Student: The starting design is a nanobody against an integrase zinc-binding domain-containing protein from Plakobranchidae, possibly just one domain of it.

The target sequence is: MARQAIVNLPASSTKLQDIIACQKTDPELKEVRNYCSLGWPAFMPQNPLLQLYWDNQRYLTMVDDLLLYNDRIVIPREMRLEMLDKLHESHLGITKCRALAQTSIWWPNITSHIEEM

The starting nanobody is: EVQLQESGGGLVQAGGSLRLSCAASGSISSADFMGWYRQAPGKQREVVAVISSGGRINYVDSVKGRFTISRDNAKNTVYLQMNSLKPEDTAVYYCNVIRDSPYYTEEWGKGTLVTVSS

The two are predicted to dock like this:
């Protein structure tokens, strides 16, 4: 559930609105949000960044103007470094950071990106 | 900066095979996306085959069963094995490598020409 995923962030309705606003301006996520509402292209996109989402289209949905991957909040590119920094500040090991992210937030290849920190 | 250099293109008769290589000047093990694209004369560049960092592979329908993309991280090289070549496969083939985090970077090779004669 989207509200449960946000519990592990400094969660507020303001933070959710910031995420929604950034999803709407992110070059790929604004298209992905449209695909969820209007339908996905039948063929693999030429844009490599859109392909990462196209591969996952069956898990991507819109709930209350928020793009989700299953129950996890899709994080716009410009907010990813902030999220990685928050996971790092918790002083958790890589296994626990991966587990926390897998219940709360998502972006393509997030597991690899957590492991690189 | 990672620089990419393709090789293995050339002239081949229909039904033949070629193996393209894309050598990277640095590590590709952390790439979020690696792919092969092609551009035929007078046409737009189109995706051919891709690998994401999770190992997921996708092909354009016209090459499925004939082309195989692979990588060798120890050699920092991406390959495209092209079998059962057809004249419509004639194009300049480009490889690319993308990292999407923490910063976006995108590198393309200069291309290698594949000509398939009938």
């Amino acid at each position: 559930m989207a509200r449960q995923a946000i519990v592990n962030l400094p969660a507020s309705s303001t933070k959710l609105q910031d995420i929604i606003a950034c999803q709407k301006t992110d070059p790929e996520l604004k298209e992905v949000r449209n695909y969820c509402s209007l339908g996905w292209p039948a063929f693999m996109p030429q844009n490599p960044l859109l392909q990462l989402y196209w591969d996952n289209q069956r898990y991507l949905t819109m709930v209350d103007d928020l793009l989700l991957y299953n129950d996890r909040i899709v994080i716009p590119r410009e907010m990813r470094l902030e999220m990685l920094d928050k996971l790092h500040e918790s002083h958790l090991g890589i296994t626990k950071c991966r587990a926390l992210a897998q219940t709360s937030i998502w972006w393509p290849n997030i597991t690899s990106h957590i492991e690189e920190m | 900066e990672v620089q990419l250099q393709e090789s293995g293109g050339g002239l081949v008769q229909a039904g033949g095979s070629l193996r393209l290589s894309c050598a990277a000047s640095g590590s590709i093990s952390s790439a979020d996306f690696m792919g092969w694209y092609r551009q035929a004369p007078g046409k737009q560049r189109e995706v051919v085959a891709v690998i994401s960092s999770g190992g997921r592979i996708n092909y354009v329908d016209s090459v499925k069963g004939r082309f195989t993309i692979s990588r060798d991280n120890a050699k920092n090289t991406v390959y495209l094995q092209m079998n059962s070549l057809k004249p419509e496969d004639t194009a300049v083939y480009y490889c690319n490598v993308i990292r999407d985090s923490p910063y976006y970077t995108e590198e393309w090779g200069k291309g290698t020409l594949v000509t398939v004669s009938s």

How does it sit on the target?

Tutor: All structures and outcomes here are computed predictions, not measurements. Numbering runs sequentially along each chain, without an antibody scheme.

The binder's framework residues Tyr37 and Val47 meet the target loop around Gln46. In CDR1, Phe33 rests against target Pro48, Gln51 and Leu52, while Asp32 hydrogen-bonds to target Asn109 and His113. CDR2 reaches target Met44, Gln51, Asp55 and Asn109. CDR3 supplies salt bridges, from Arg99 to target Glu116 and from Asp100 to target Arg77 and Arg80. This design is our baseline until a candidate beats it.

Student: What does N58D do in CDR2?

Tutor: It is expected to reduce affinity sharply. Binder Asn58 lies against target Met44 and hydrogen-bonds to target Asp55. Aspartate has a similar shape, but it cannot donate that bond and probably repels Asp55. The candidate has no reliable predicted placement.

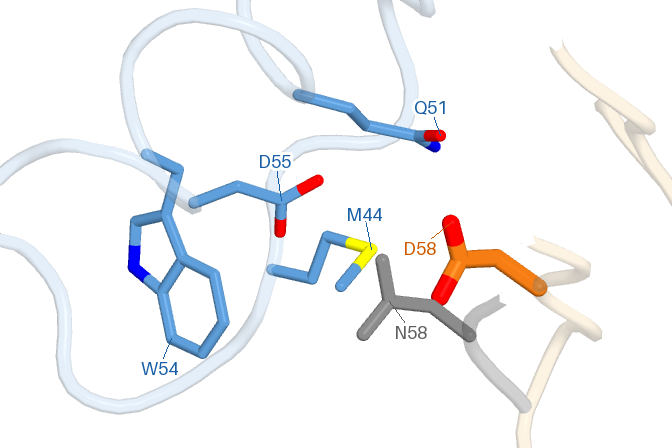
N58D near target Met44, Gln51, Trp54 and Asp55, with the old side chain gray, the new one orange and target residues blue. In every panel, a dashed line is a polar contact in that particular model; a bond that most other predictions lack is treated as absent in the text.

Student: And S53M, in the same loop?

Tutor: It comes out behind in the prediction. Binder Ser53 hydrogen-bonds to target Asn109. Methionine removes the hydroxyl and adds bulk, either of which could matter, but its position is too uncertain to tell.

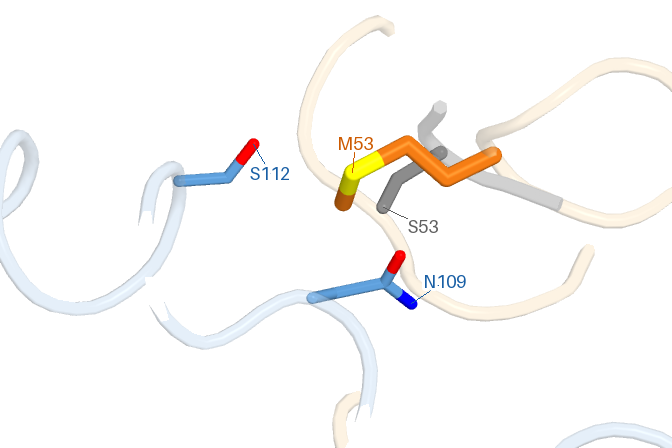
S53M beside target Asn109 and Ser112.

Student: What about S52T next door?

Tutor: The modelled interface improves. Binder Ser52 only grazes target Leu52, whereas threonine packs against it and hydrogen-bonds to target Asp55. The added methyl group plausibly fills a little space while orienting the hydroxyl. Elsewhere, binder Ser101 gains a hydrogen bond to target Arg80. S52T joins the baseline.

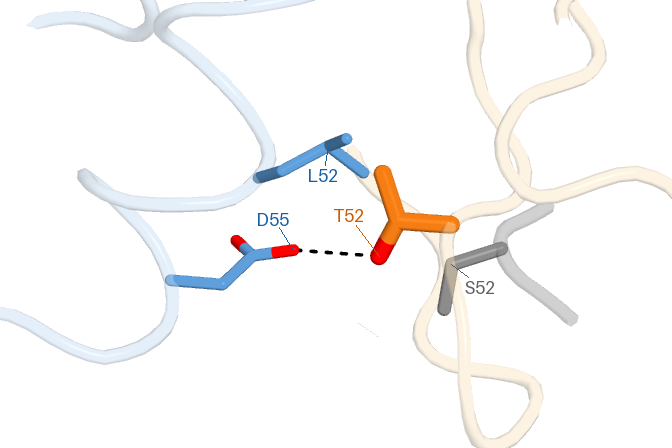
S52T with target Leu52 and Asp55.

Student: With that threonine in place, how does N58D fare?

Tutor: It is far inferior by the score. Binder Asn58 still contacts target Met44 and Asp55 in the baseline, and the aspartate version cannot be placed with confidence. Repulsion between acids remains the likely reason.

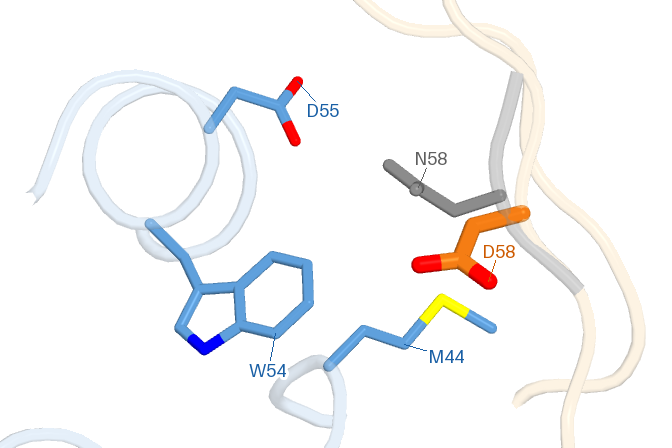
N58D with target Met44, Trp54 and Asp55.

Student: What happens with S101I in CDR3?

Tutor: The modelled interface deteriorates. Isoleucine keeps the packing against target His113 and reaches target Leu84, but gives up serine's hydrogen bond to target Arg80. Binder Tyr103 also loses touch with target Leu81. The new hydrophobic contact apparently does not repay those losses.

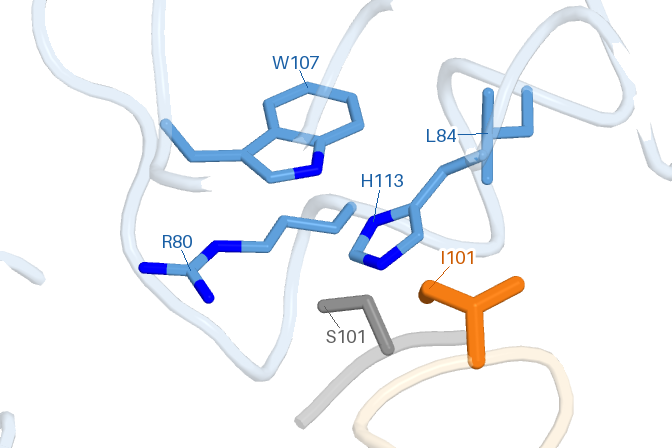
S101I among target Arg80, Leu84, Trp107 and His113.

Student: And R56N, back in CDR2?

Tutor: It comes out about level in the prediction. Both side chains lie against target Asp55. Asparagine removes a positive charge near target Arg58, but also any attraction to Asp55, so the effects may cancel. The baseline keeps Arg56.

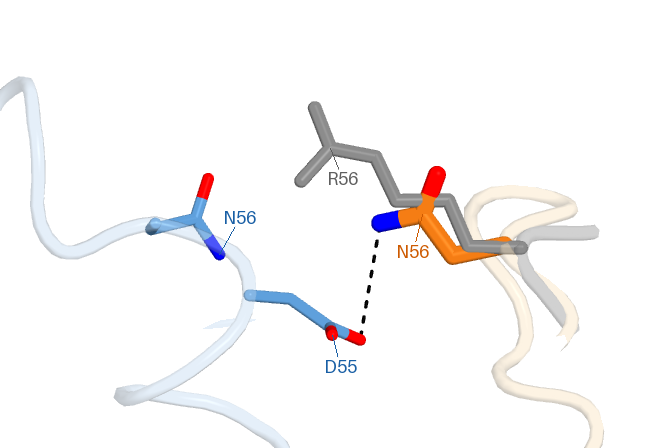
The binder's R56N beside the target's Asp55 and Asn56.

Student: How does D100Y compare?

Tutor: It falls far behind in the prediction. Binder Asp100 forms salt bridges with target Arg77 and Arg80, and a bulky, neutral tyrosine cannot replace that charge pairing. This may be why no dependable binding arrangement emerges.

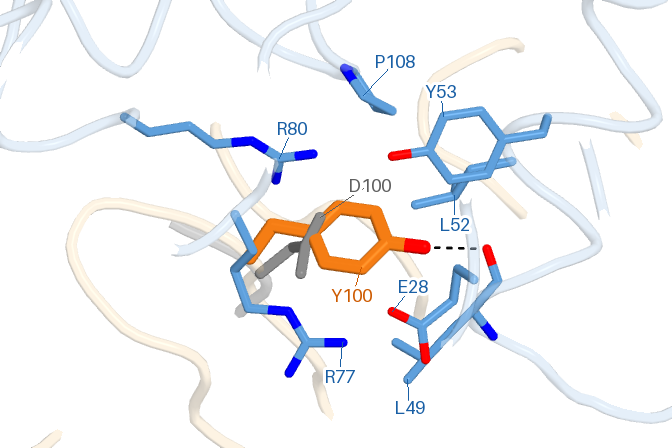
D100Y with surrounding target residues, including Leu49, Leu52, Arg77 and Arg80.

Student: What does Y59W do?

Tutor: It is inferior by the score. Binder Tyr59 only brushes target Met44, and the tryptophan candidate's placement is uncertain. The contacts do not explain this result.

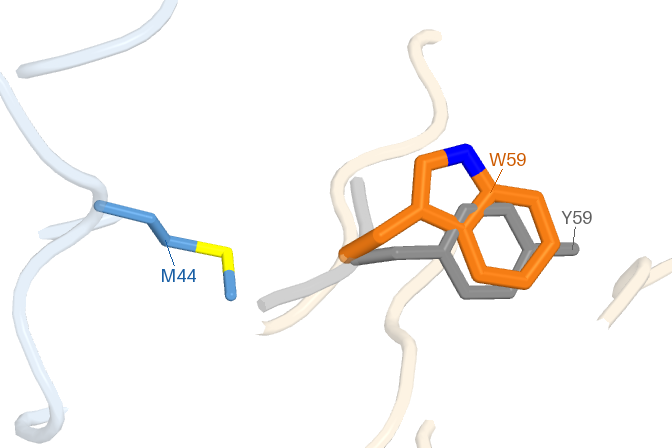
Y59W beside target Met44.

Student: What about D32M in CDR1?

Tutor: It is expected to reduce affinity greatly. Binder Asp32 sits against target Asn109 and hydrogen-bonds to it and to target His113. Methionine is a poor partner for those polar groups, which probably explains why the model finds no convincing fit.

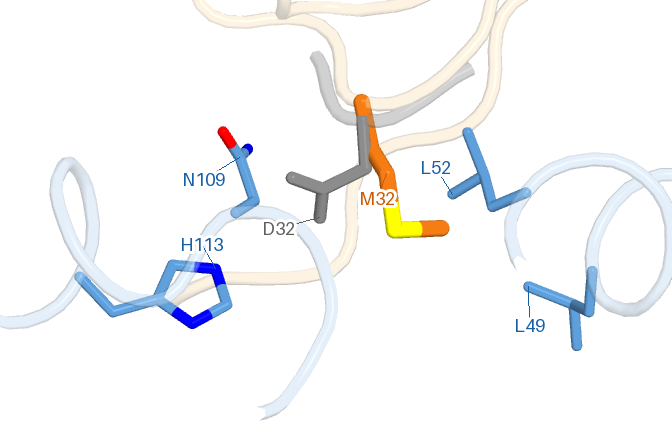
D32M with target Leu49, Leu52, Asn109 and His113.

Student: And V50A in CDR2?

Tutor: It is expected to enhance affinity greatly. Binder Val50 presses against target Gln51, while alanine hardly reaches it, and binder Asn58 gains a hydrogen bond to that glutamine. Trimming the side chain may give these polar groups room to meet. The predicted gain comes even though binder Arg99 loses its salt bridge to target Glu116 and binder Ser101 its bond to target Arg80, so the contacts explain its size only partly. The baseline becomes V50A/S52T.

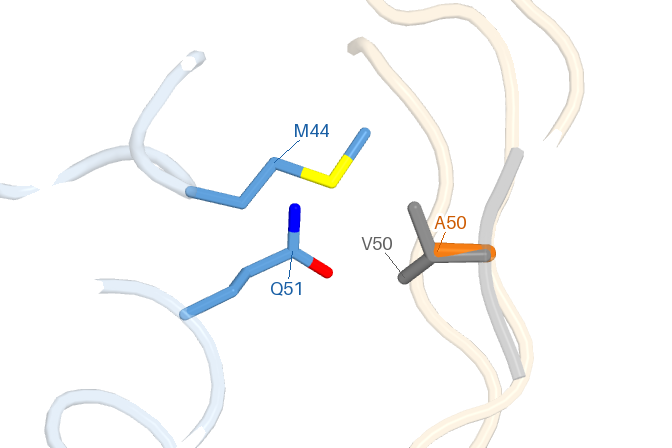
V50A with target Met44 and Gln51.

Student: How does N58D do on this baseline?

Tutor: The modelled interface deteriorates severely. Binder Asn58 now hydrogen-bonds to target Gln51 and Asp55, a role suited to an amide that can both donate and accept. With aspartate, the binder's placement is again unresolved.

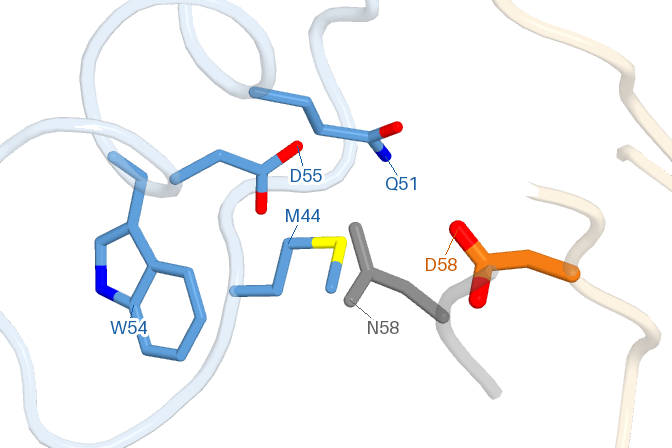
N58D among target Met44, Gln51, Trp54 and Asp55.

Student: What about D32S?

Tutor: It is far inferior by the score. Binder Asp32 both touches and hydrogen-bonds to target Asn109 and His113. Serine is polar, but probably too short to span them, and it lacks the charge. No trustworthy structure is available to confirm either explanation.

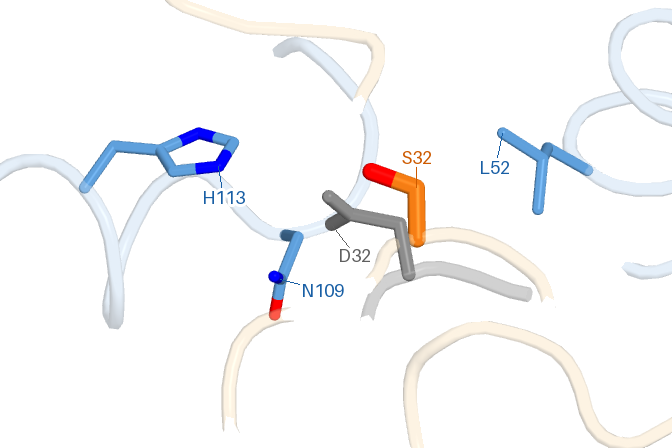
D32S with target Leu52, Asn109 and His113.

Student: And Y59F?

Tutor: Predicted affinity is essentially unchanged. Either ring makes only glancing contact with target Met44, so the hydroxyl seems to add little. Tyr59 stays in the baseline.

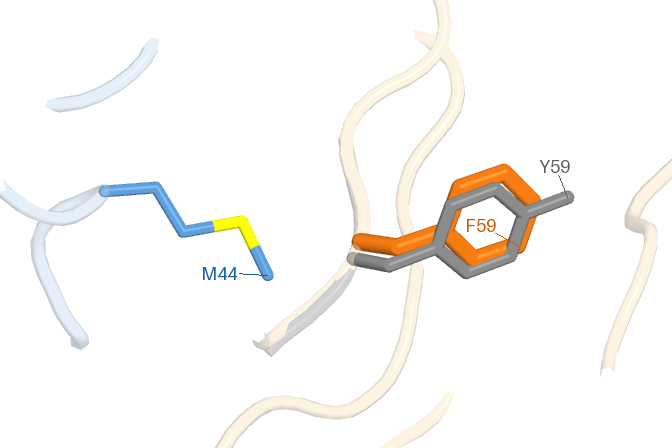
Y59F beside target Met44.

Student: What does Y103P do in CDR3?

Tutor: It comes out ahead in the prediction. Binder Tyr103 leans on target Leu81, whereas proline makes no lasting target contact. Around it, binder Arg99 regains its salt bridge to target Glu116, and binder Asp100 settles against target Leu49 and Leu52, while binder Tyr104 leaves Leu49. Proline restricts the backbone, so it may favor a loop shape that serves its neighbors. Y103P is carried forward.

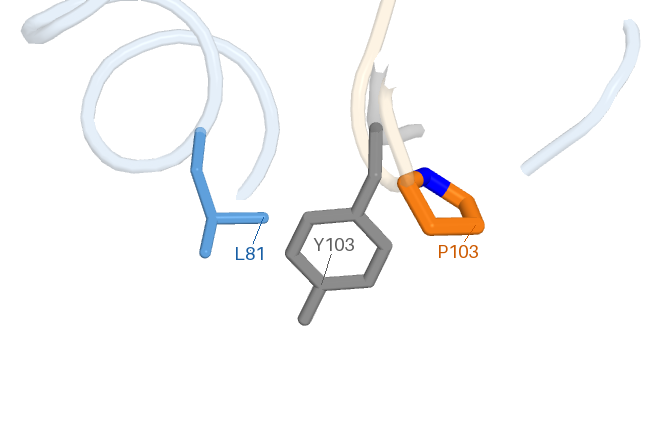
Y103P with target Leu81.

Student: How about Y104F beside it?

Tutor: It is expected to reduce affinity. Binder Tyr104 lies along target Arg77 and hydrogen-bonds to its backbone. Phenylalanine packs against target Arg77 and Arg80 but loses that bond, which suggests that this hydroxyl is useful.

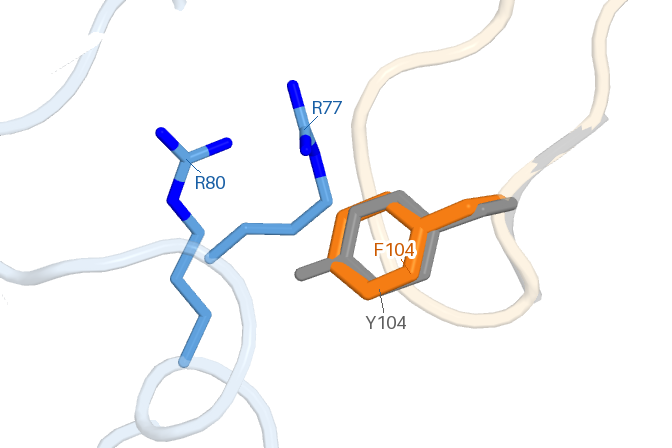
Y104F with target Arg77 and Arg80.

Student: And P102I?

Tutor: The modelled interface deteriorates markedly. Isoleucine retains proline's contact with target Leu81 and adds target Arg80. However, binder Tyr104 loses its backbone bond to target Arg77 as it returns to target Leu49. Packing also disappears between binder Asp32 and target His113, and between binder Asp100 and target Leu52. Binder Pro102 may be holding CDR3 in a shape that seats the wider interface.

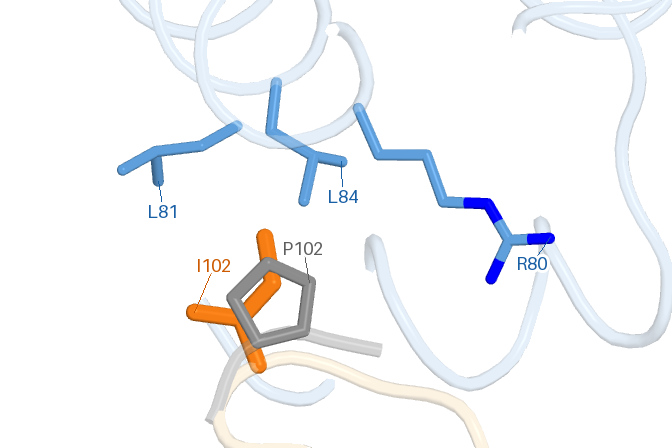
P102I with target Arg80, Leu81 and Leu84.

Student: What happens with D32N?

Tutor: It comes out far behind in the prediction. Aspartate's hydrogen bonds to target Asn109 and His113 vanish, and asparagine instead touches target Leu52 and bonds to the backbone of target Pro108. Binder Ser53 trades its hydrogen bond to target Asn109 for simple packing. Binder Ser30 gains a bond to target Glu116, but binder Asp61 and Asp100 lose contact with target Phe43 and Leu52, respectively. Since asparagine is nearly the same size as aspartate, the carboxylate itself appears to matter.

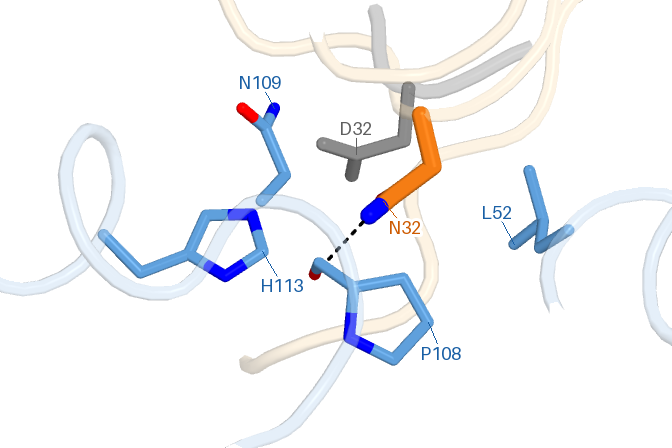
D32N with target Leu52, Pro108, Asn109 and His113.

Student: Which design is best overall?

Tutor: V50A/S52T/Y103P, which is far superior to the starting design by the score and has a confidently predicted interface.

Its sequence is: EVQLQESGGGLVQAGGSLRLSCAASGSISSADFMGWYRQAPGKQREVVAAITSGGRINYVDSVKGRFTISRDNAKNTVYLQMNSLKPEDTAVYYCNVIRDSPPYTEEWGKGTLVTVSS

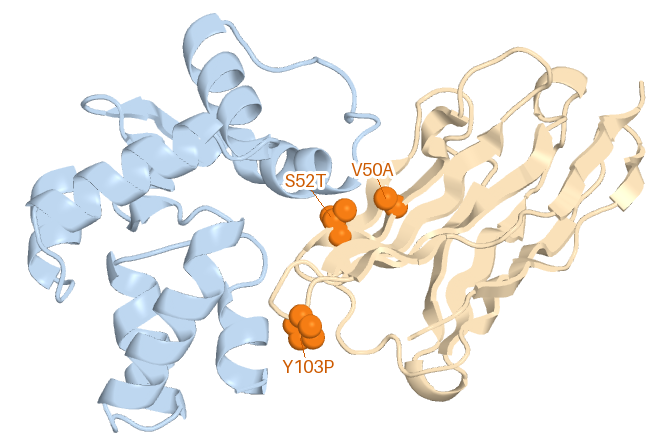
The whole final complex, with the target pale blue, the binder pale orange and the side chains changed by V50A/S52T/Y103P as orange spheres.

Student: So what does this target want from a binder?

Tutor: The predictions favor closely matched polar groups. They call for aspartate at binder position 32 facing target Asn109 and His113, aspartate at 100 facing target Arg77 and Arg80, and a neutral amide at 58 facing target Asp55. Binder Phe33, Tyr37, Val47 and Ile98 supply supporting contacts, and Arg99 pairs with target Glu116, though no candidate tests those positions.

In the binder's CDR2, they favor small side chains: alanine at 50, threonine at 52 and serine at 53. In its CDR3, they favor serine at 101, prolines at 102 and 103, probably for loop shape, and tyrosine at 104 for its hydroxyl. Asparagine at binder position 56 and phenylalanine at 59 are tolerated without gain.

The binder changes they argue against are an acid at 58, loss of the carboxylate at 32 or 100, larger hydrophobic side chains at 53, 101 or 102, and tryptophan at 59.